Client: The target is a DUF1569 domain-containing protein from Gemmataceae: MPDRRKLTFATLDDAVRDAENLFAKGYDKAGNWDLAQVCFHLAEWMRYPIEGYPQLPLVLRPVFWLVRTAASKKIRNKILTEGFQAGGRTMPQTVSEPGGNASEAVAKLKDVAERFQGHTGPIHPSPLFGPLNKGDALQLQLLHCAHHLSFLIPK

The starting minibinder is: SLAPLYAALDDAYEYLENVRGPDPELFARIALSSVRLLVEFGYPDRAAAYIEEMKAEVERIAKRDPRYTPKFVADFKAALDREYADSLERVRRQ

Folding the sequences together gives this model.
Amino acid sequence: MPDRRKLTFATLDDAVRDAENLFAKGYDKAGNWDLAQVCFHLAEWMRYPIEGYPQLPLVLRPVFWLVRTAASKKIRNKILTEGFQAGGRTMPQTVSEPGGNASEAVAKLKDVAERFQGHTGPIHPSPLFGPLNKGDALQLQLLHCAHHLSFLIPK
Amino acid sequence: SLAPLYAALDDAYEYLENVRGPDPELFARIALSSVRLLVEFGYPDRAAAYIEEMKAEVERIAKRDPRYTPKFVADFKAALDREYADSLERVRRQ
Repeated sequence: MPDRRKLTFATLDDAVRDAENLFAKGYDKAGNWDLAQVCFHLAEWMRYPIEGYPQLPLVLRPVFWLVRTAASKKIRNKILTEGFQAGGRTMPQTVSEPGGNASEAVAKLKDVAERFQGHTGPIHPSPLFGPLNKGDALQLQLLHCAHHLSFLIPK
Repeated sequence: SLAPLYAALDDAYEYLENVRGPDPELFARIALSSVRLLVEFGYPDRAAAYIEEMKAEVERIAKRDPRYTPKFVADFKAALDREYADSLERVRRQ
């Protein structure tokens, strides 16, 4: 099995170009997700700070509260400095049909990345981390992209 | 250790990705883990309030999802109370 890549992105454009290269050349998987699943997931999470987060179900609120307010500073700083991979936040998608449209998913990621970069309005508070400035929100997106794309190895 | 909190976060993300609404077993696992974590992190009053919220919430869900049977609902409410008591005792013995 291939080992995952070690990635660092300086910009969202770099992350999008990596996804486009994976589409153009093909890839091997070190993880469970294909390129469409990765791009769809990244685009969804990238959209939330600029468009708003979905309503958090009541059952989930203590877990997010504990991270955000009771355990938050040490965990937040660790994620911001070491990346998003800690704690196994990569979830197997139980719902995606095999053979999702990778071209559409890459295009969607590119579109949302452009909207994020061009966004000048307020950044919505994260359910996980609370209020973030745009710089910190961007850093989390870059780390999140690096985490999930690292499991896809270009041919 | 923060490992139980990270495991609860994984369950929370699985819950958010569930297309057909919340699976009763996943819902219960998250709720019970939340009670335990709140008590272990030193927030037993928040855990008690959460238990009352979840007892009401499981009944609302059961009105629209037949997978939440009356037996499941009763067992879940009892399990919440038991987890609360067990978690308080574990903290007191440490």

Consultant: All structures and binding outcomes here are computed predictions, not measurements.

Client: For the first step, characterise the binding outcome of Y6F in the binder.

Consultant: Binding is predicted to be essentially unchanged. In helix 1, Y6 only grazes target I75, while F6 has a backbone hydrogen bond with target R89. Neither contact needs the hydroxyl, which may make it dispensable here. The starting design remains the template, the best so far, on which each step builds.

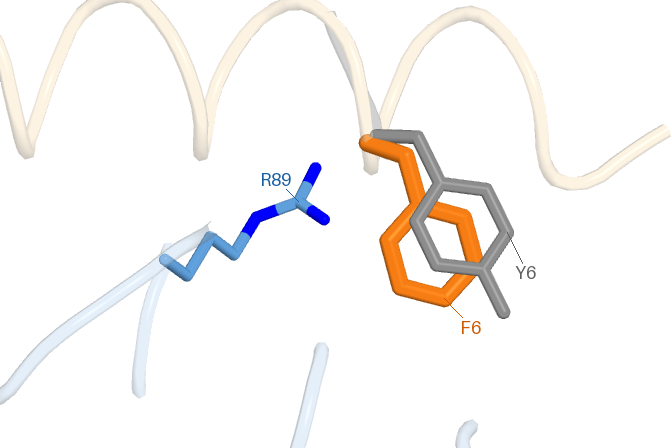
Y6F near target R89, with the old binder laid onto the new pose, the old side chain gray, the new one orange and target residues blue. Each close-up shows one of several predicted models, with close polar atoms joined by dashes; the discussion ignores those that don't recur across predictions.

Client: What is your best estimate: does L38M strengthen, weaken or preserve binding?

Consultant: Preserves it, by this estimate. In helix 2, L38 rests against target P62, W65 and L66. Methionine loses W65 but keeps the others, apparently an adequate hydrophobic substitute. The template stays.

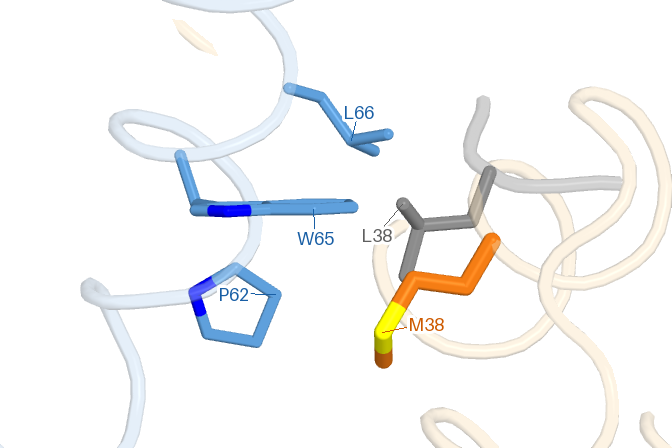
L38M beside target P62, W65 and L66.

Client: Predict the direction in which L5V shifts affinity.

Consultant: Neither direction; predicted affinity holds. In helix 1, L5 lies against target L66 and V67, whereas the shorter valine only brushes V67 and I75. Binder L9 loses target F64, but binder E14 gains target P92, perhaps compensating. The mutation is not kept.

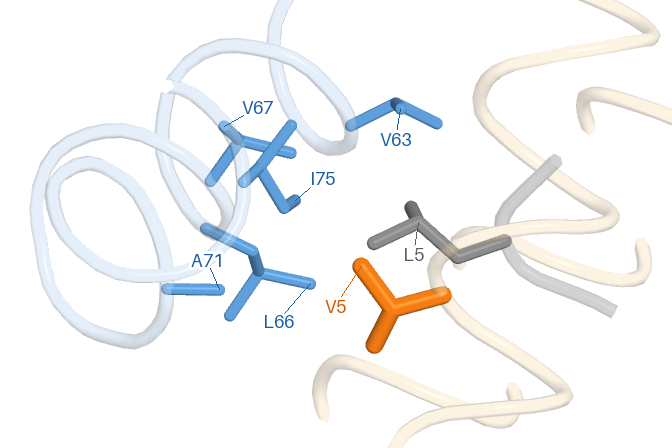
L5V among target V63, L66, V67, A71 and I75.

Client: Is L5I/V19L/L38M/R60A expected to enhance or reduce affinity?

Consultant: Expected to enhance it. I5 keeps leucine's contacts with target L66 and V67, and M38 again holds target P62 and L66 without W65. Loop residue 19 gives up target V95, and residue 60 in helix 3 loses its faint touch on target L58. Binder L2 and Y6 gain target A70 and A71 respectively, while binder F41 loses target L66. Helix 1 may sit better, but no single mutation can take the credit. All four enter the template.

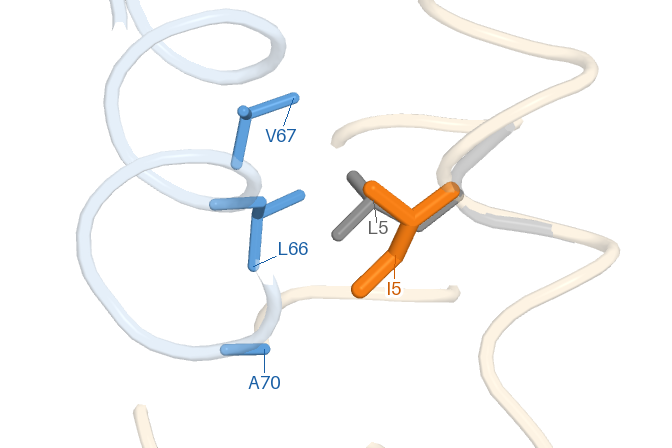
L5I near target L66, V67 and A70, with the old binder laid onto the new pose.

Client: Does the A85E variant bind more tightly than the template?

Consultant: No, about as tightly, as modelled. Neither alanine nor glutamate at this helix 4 position makes lasting contact with the target. Binder F41 loses target A70 at little apparent cost. The template keeps A85.

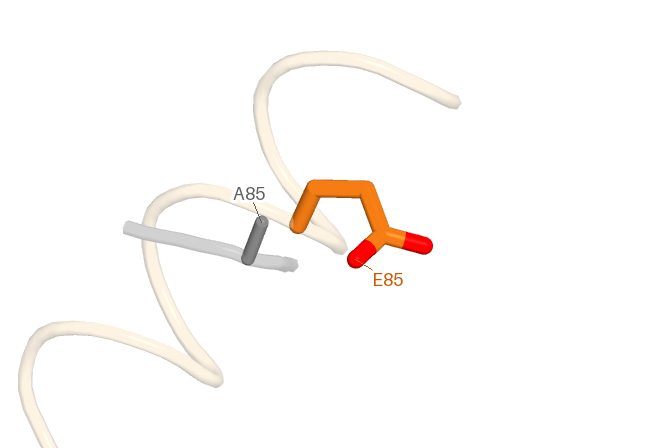
A85E, with no target residue close enough to draw.

Client: Suppose E14D is present. Does that make a poorer binder?

Consultant: No, a better one is predicted. In helix 1, E14 scarcely reaches target R89, but D14 forms a salt bridge with it. The charge is the same, so the shorter side chain probably places its carboxylate better. Binder D10 also gains a backbone hydrogen bond with target R89, and binder E17 meets target P92. D14 joins the template.

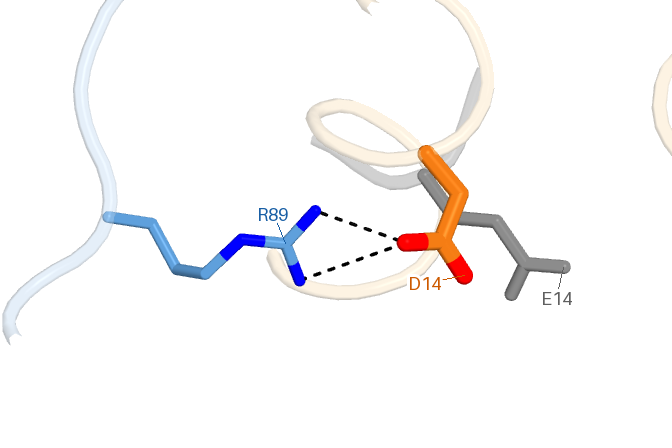
E14D beside target R89.

Client: Characterise the outcome of Y6F on this template.

Consultant: Predicted binding is again about the same. Y6 now leans on target A71 and I75, while F6 keeps only I75, and binder D10 loses its hydrogen bond with target R89. These losses seem tolerable, but the template retains tyrosine.

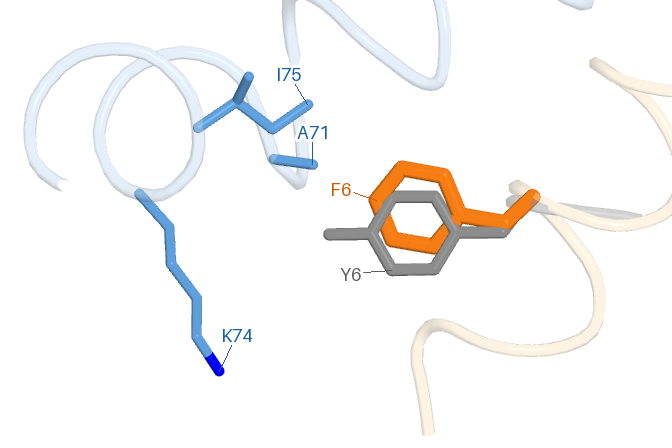
Y6F beside target A71, K74 and I75.

Client: Could you estimate whether Y50T strengthens, weakens or preserves binding?

Consultant: Strengthens, by this estimate. In helix 3, Y50 hydrogen-bonds to the backbone of target V59 and presses against V59 and P62. Threonine keeps only P62. Binder M38, F41 and Y43 gain target W65, A70 and T69 respectively, while binder I5, Y6 and L9 lose target L66, A71 and V63. Removing the bulky ring may let helix 2 and the following loop settle closer, outweighing the lost bond. T50 is carried forward.

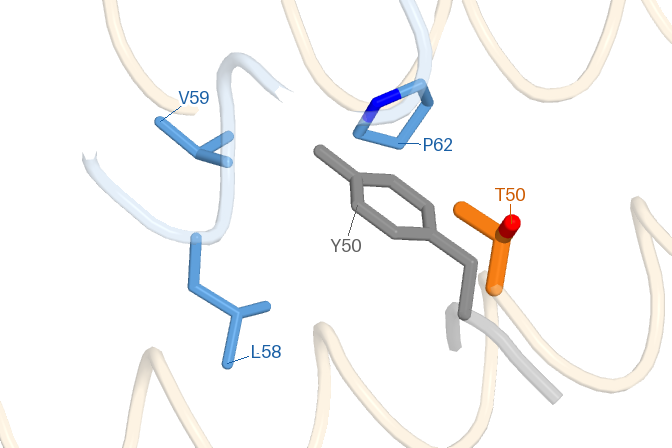
Y50T beside target L58, V59 and P62.

Client: Which way does Y13W/I30Q/Y43I/R46K shift affinity?

Consultant: Downward; predicted affinity drops sharply. In helix 1, W13 adds target F64 and M91 to tyrosine's R89 and T90. Q30 in helix 2 still meets target V59 and L60. I43 and K46 keep target W65, though I43 loses T69. Despite some gains elsewhere, binder M38 loses target W65 and L66, and binder D10 its hydrogen bond. A polar amide against hydrophobic side chains may be costly, but this step does not isolate it. The template stands.

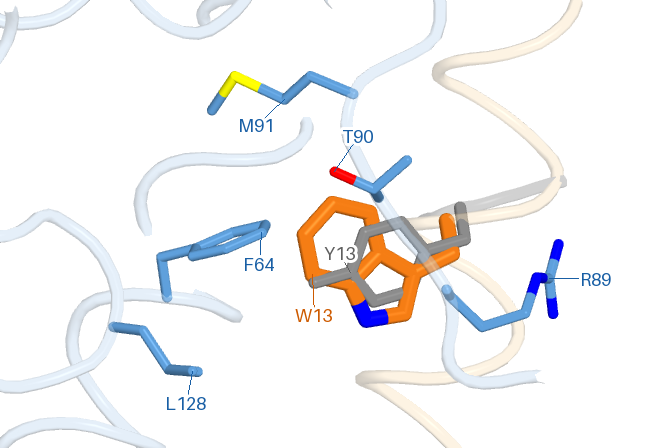
Y13W among target F64, R89, T90, M91 and L128.

Client: Is D14E expected to be affinity-enhancing or affinity-reducing?

Consultant: Expected to be reducing. The salt bridge with target R89 fades to a glancing contact. This reversal supports the idea that side-chain length matters here, beyond charge alone. D14 stays.

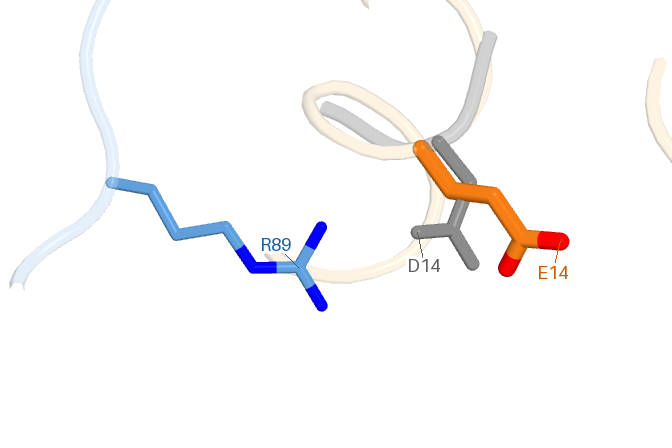
D14E beside target R89.

Client: Does A12Y/Y13Q/L16Y/E53L bind more tightly than the template?

Consultant: No, far less tightly, by prediction. In the template, A12 and L16 in helix 1 share target L60, and L16 also meets P57 and P92. Binder Y13 covers target R89 and T90, while E53 in helix 3 skims target L58. The tyrosines may crowd the surface around target L60, but the variant has no reliable pose, so its contacts are unknown. Nothing is kept.

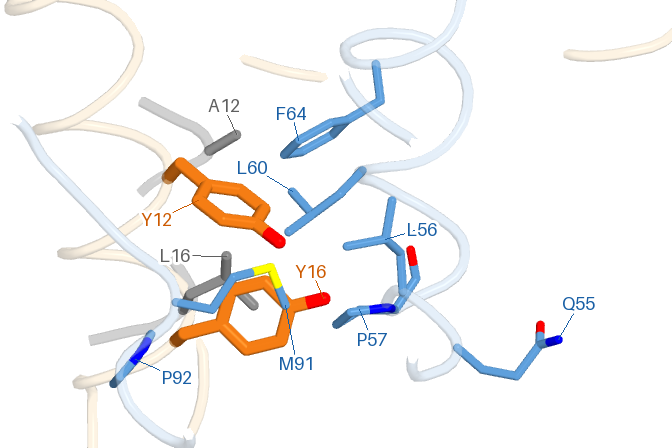
L16Y and A12Y laid onto the template's pose, near target Q55, L56, P57, L60, F64, M91 and P92.

Client: Suppose the binder carries L2T/Y13D/Y15W/F27W. Is it a poorer binder?

Consultant: Yes, a much poorer one is predicted. In the template, L2 contacts target A70, A71 and K74, Y15 covers target P57, V59 and L60, and F27 in helix 2 meets target V59. The variant cannot be placed with confidence. Larger rings may fit badly around target V59, while T2 and D13 offer less nonpolar surface; the causes cannot be separated. The template is unchanged.

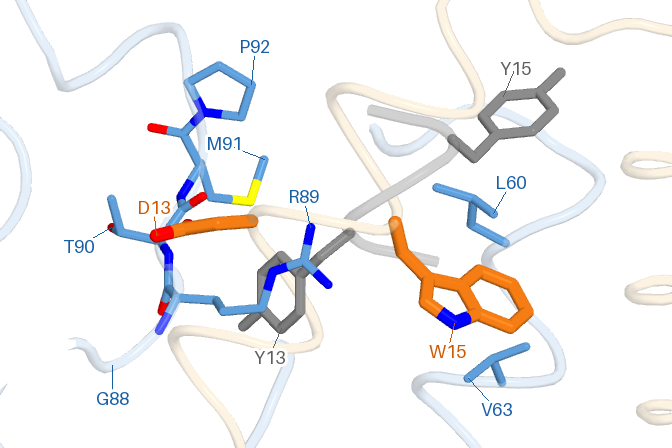
Y13D and Y15W laid onto the template's pose, near target L60, V63, G88, R89, T90, M91 and P92.

Client: Characterise the binding outcome of Y13F/L16Q/F41L/E53K.

Consultant: Predicted binding is severely impaired. The pose shifts, and F13 leaves target R89 and T90 for F84, M91 and L128. Q16 keeps target L60 but trades P57 and P92 for W45. L41 only brushes target L66 and A70, where phenylalanine rests on A70, and K53, like glutamate, hardly reaches target L58. Binder L2 and L9 also lose target A70 and F64 respectively. Losing a hydrophobic anchor at binder position 16 could contribute, though no mutation is isolated. These are all dropped.

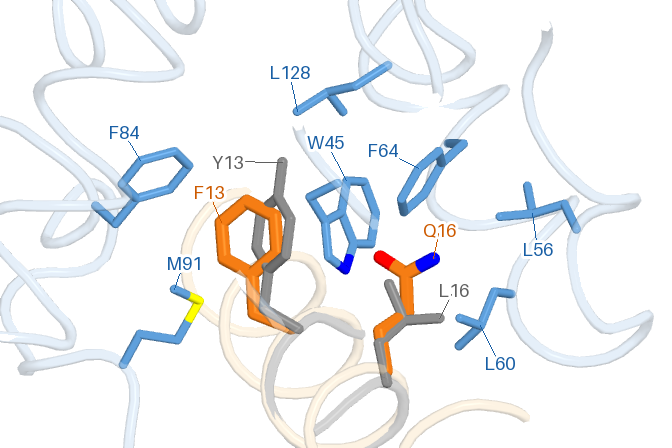
L16Q and Y13F near target W45, L56, L60, F64, F84, M91 and L128, with the old binder laid onto the new pose.

Client: By your estimate, does L9E/Y13A/Y15T/R46K strengthen, weaken or preserve binding?

Consultant: Weakens it greatly, by this estimate. The template's L9 nestles against target F64, V67 and L128, an unpromising site for a charge. The step also removes the contacting rings of binder Y13 and Y15, and alters binder R46 beside target W65. Lost hydrophobic packing is a plausible cause, but no dependable pose emerges to show it. The template stays.

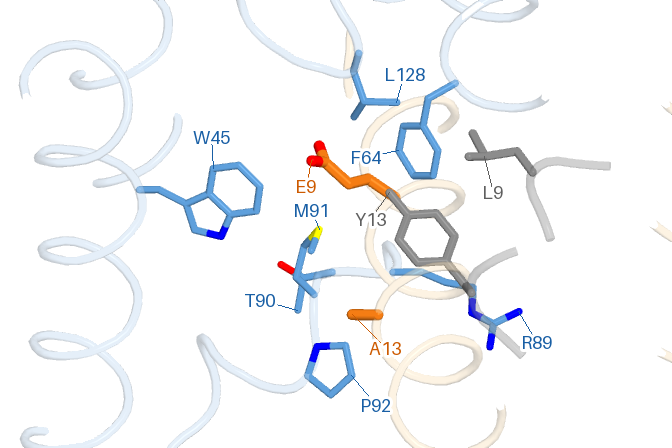
L9E and Y13A laid onto the template's pose, near target W45, F64, R89, T90, M91, P92 and L128.

Client: Predict the direction in which A8D shifts affinity.

Consultant: Downward; predicted affinity falls steeply. In helix 1, A8 sits against target V63, and with aspartate there is no trustworthy pose. A larger, charged side chain probably cannot shed its water and fit against that valine. The template keeps A8.

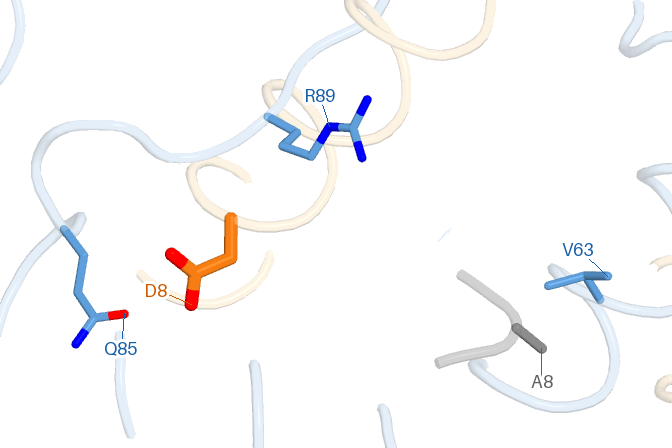
A8D laid onto the template's pose, near target V63, Q85 and R89.

Client: Which design is best overall?

Consultant: The one carrying L5I/E14D/V19L/L38M/Y50T/R60A. It is predicted to bind far better than the start, with a confidently modelled interface: SLAPIYAALDDAYDYLENLRGPDPELFARIALSSVRLMVEFGYPDRAAATIEEMKAEVEAIAKRDPRYTPKFVADFKAALDREYADSLERVRRQ

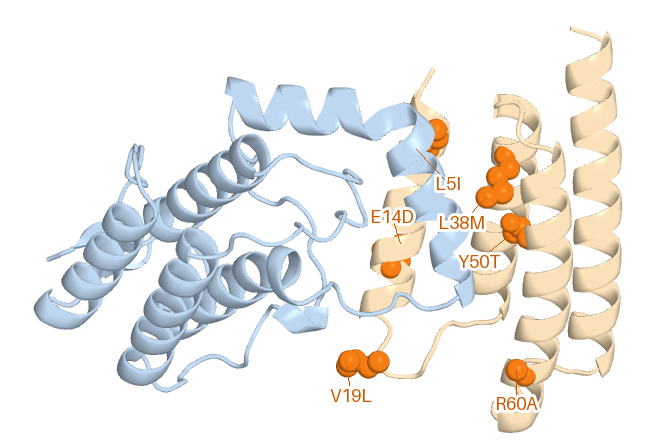
The final complex, with the target pale blue, the binder pale orange and side chains that differ from the start as orange spheres.

Client: What does this target want from a binder?

Consultant: The predictions favor hydrophobic cover along target P57 to I75. Binder helix 1 supplies much of it, through aliphatic L2, I5, L9 and L16, small A8 and A12, and aromatic Y6 and Y15. Binder F27, I30 and M54 gather around target V59, while binder L37, M38, F41, Y43 and R46 cover target P62 to A70. At binder position 50, compact threonine is preferred to tyrosine.

Target R89 is the polar focus, with salt bridges from binder D14 and E17, a backbone hydrogen bond from D10 and packing from Y13. Aspartate is favored over glutamate at binder position 14.

The clearest thing to avoid is aspartate at binder position 8. Polar replacements at 2, 9, 15, 16 or 30, larger rings at 12, 15, 16 or 27, and replacing Y13 also look unfavorable, though that evidence comes only from combined mutations.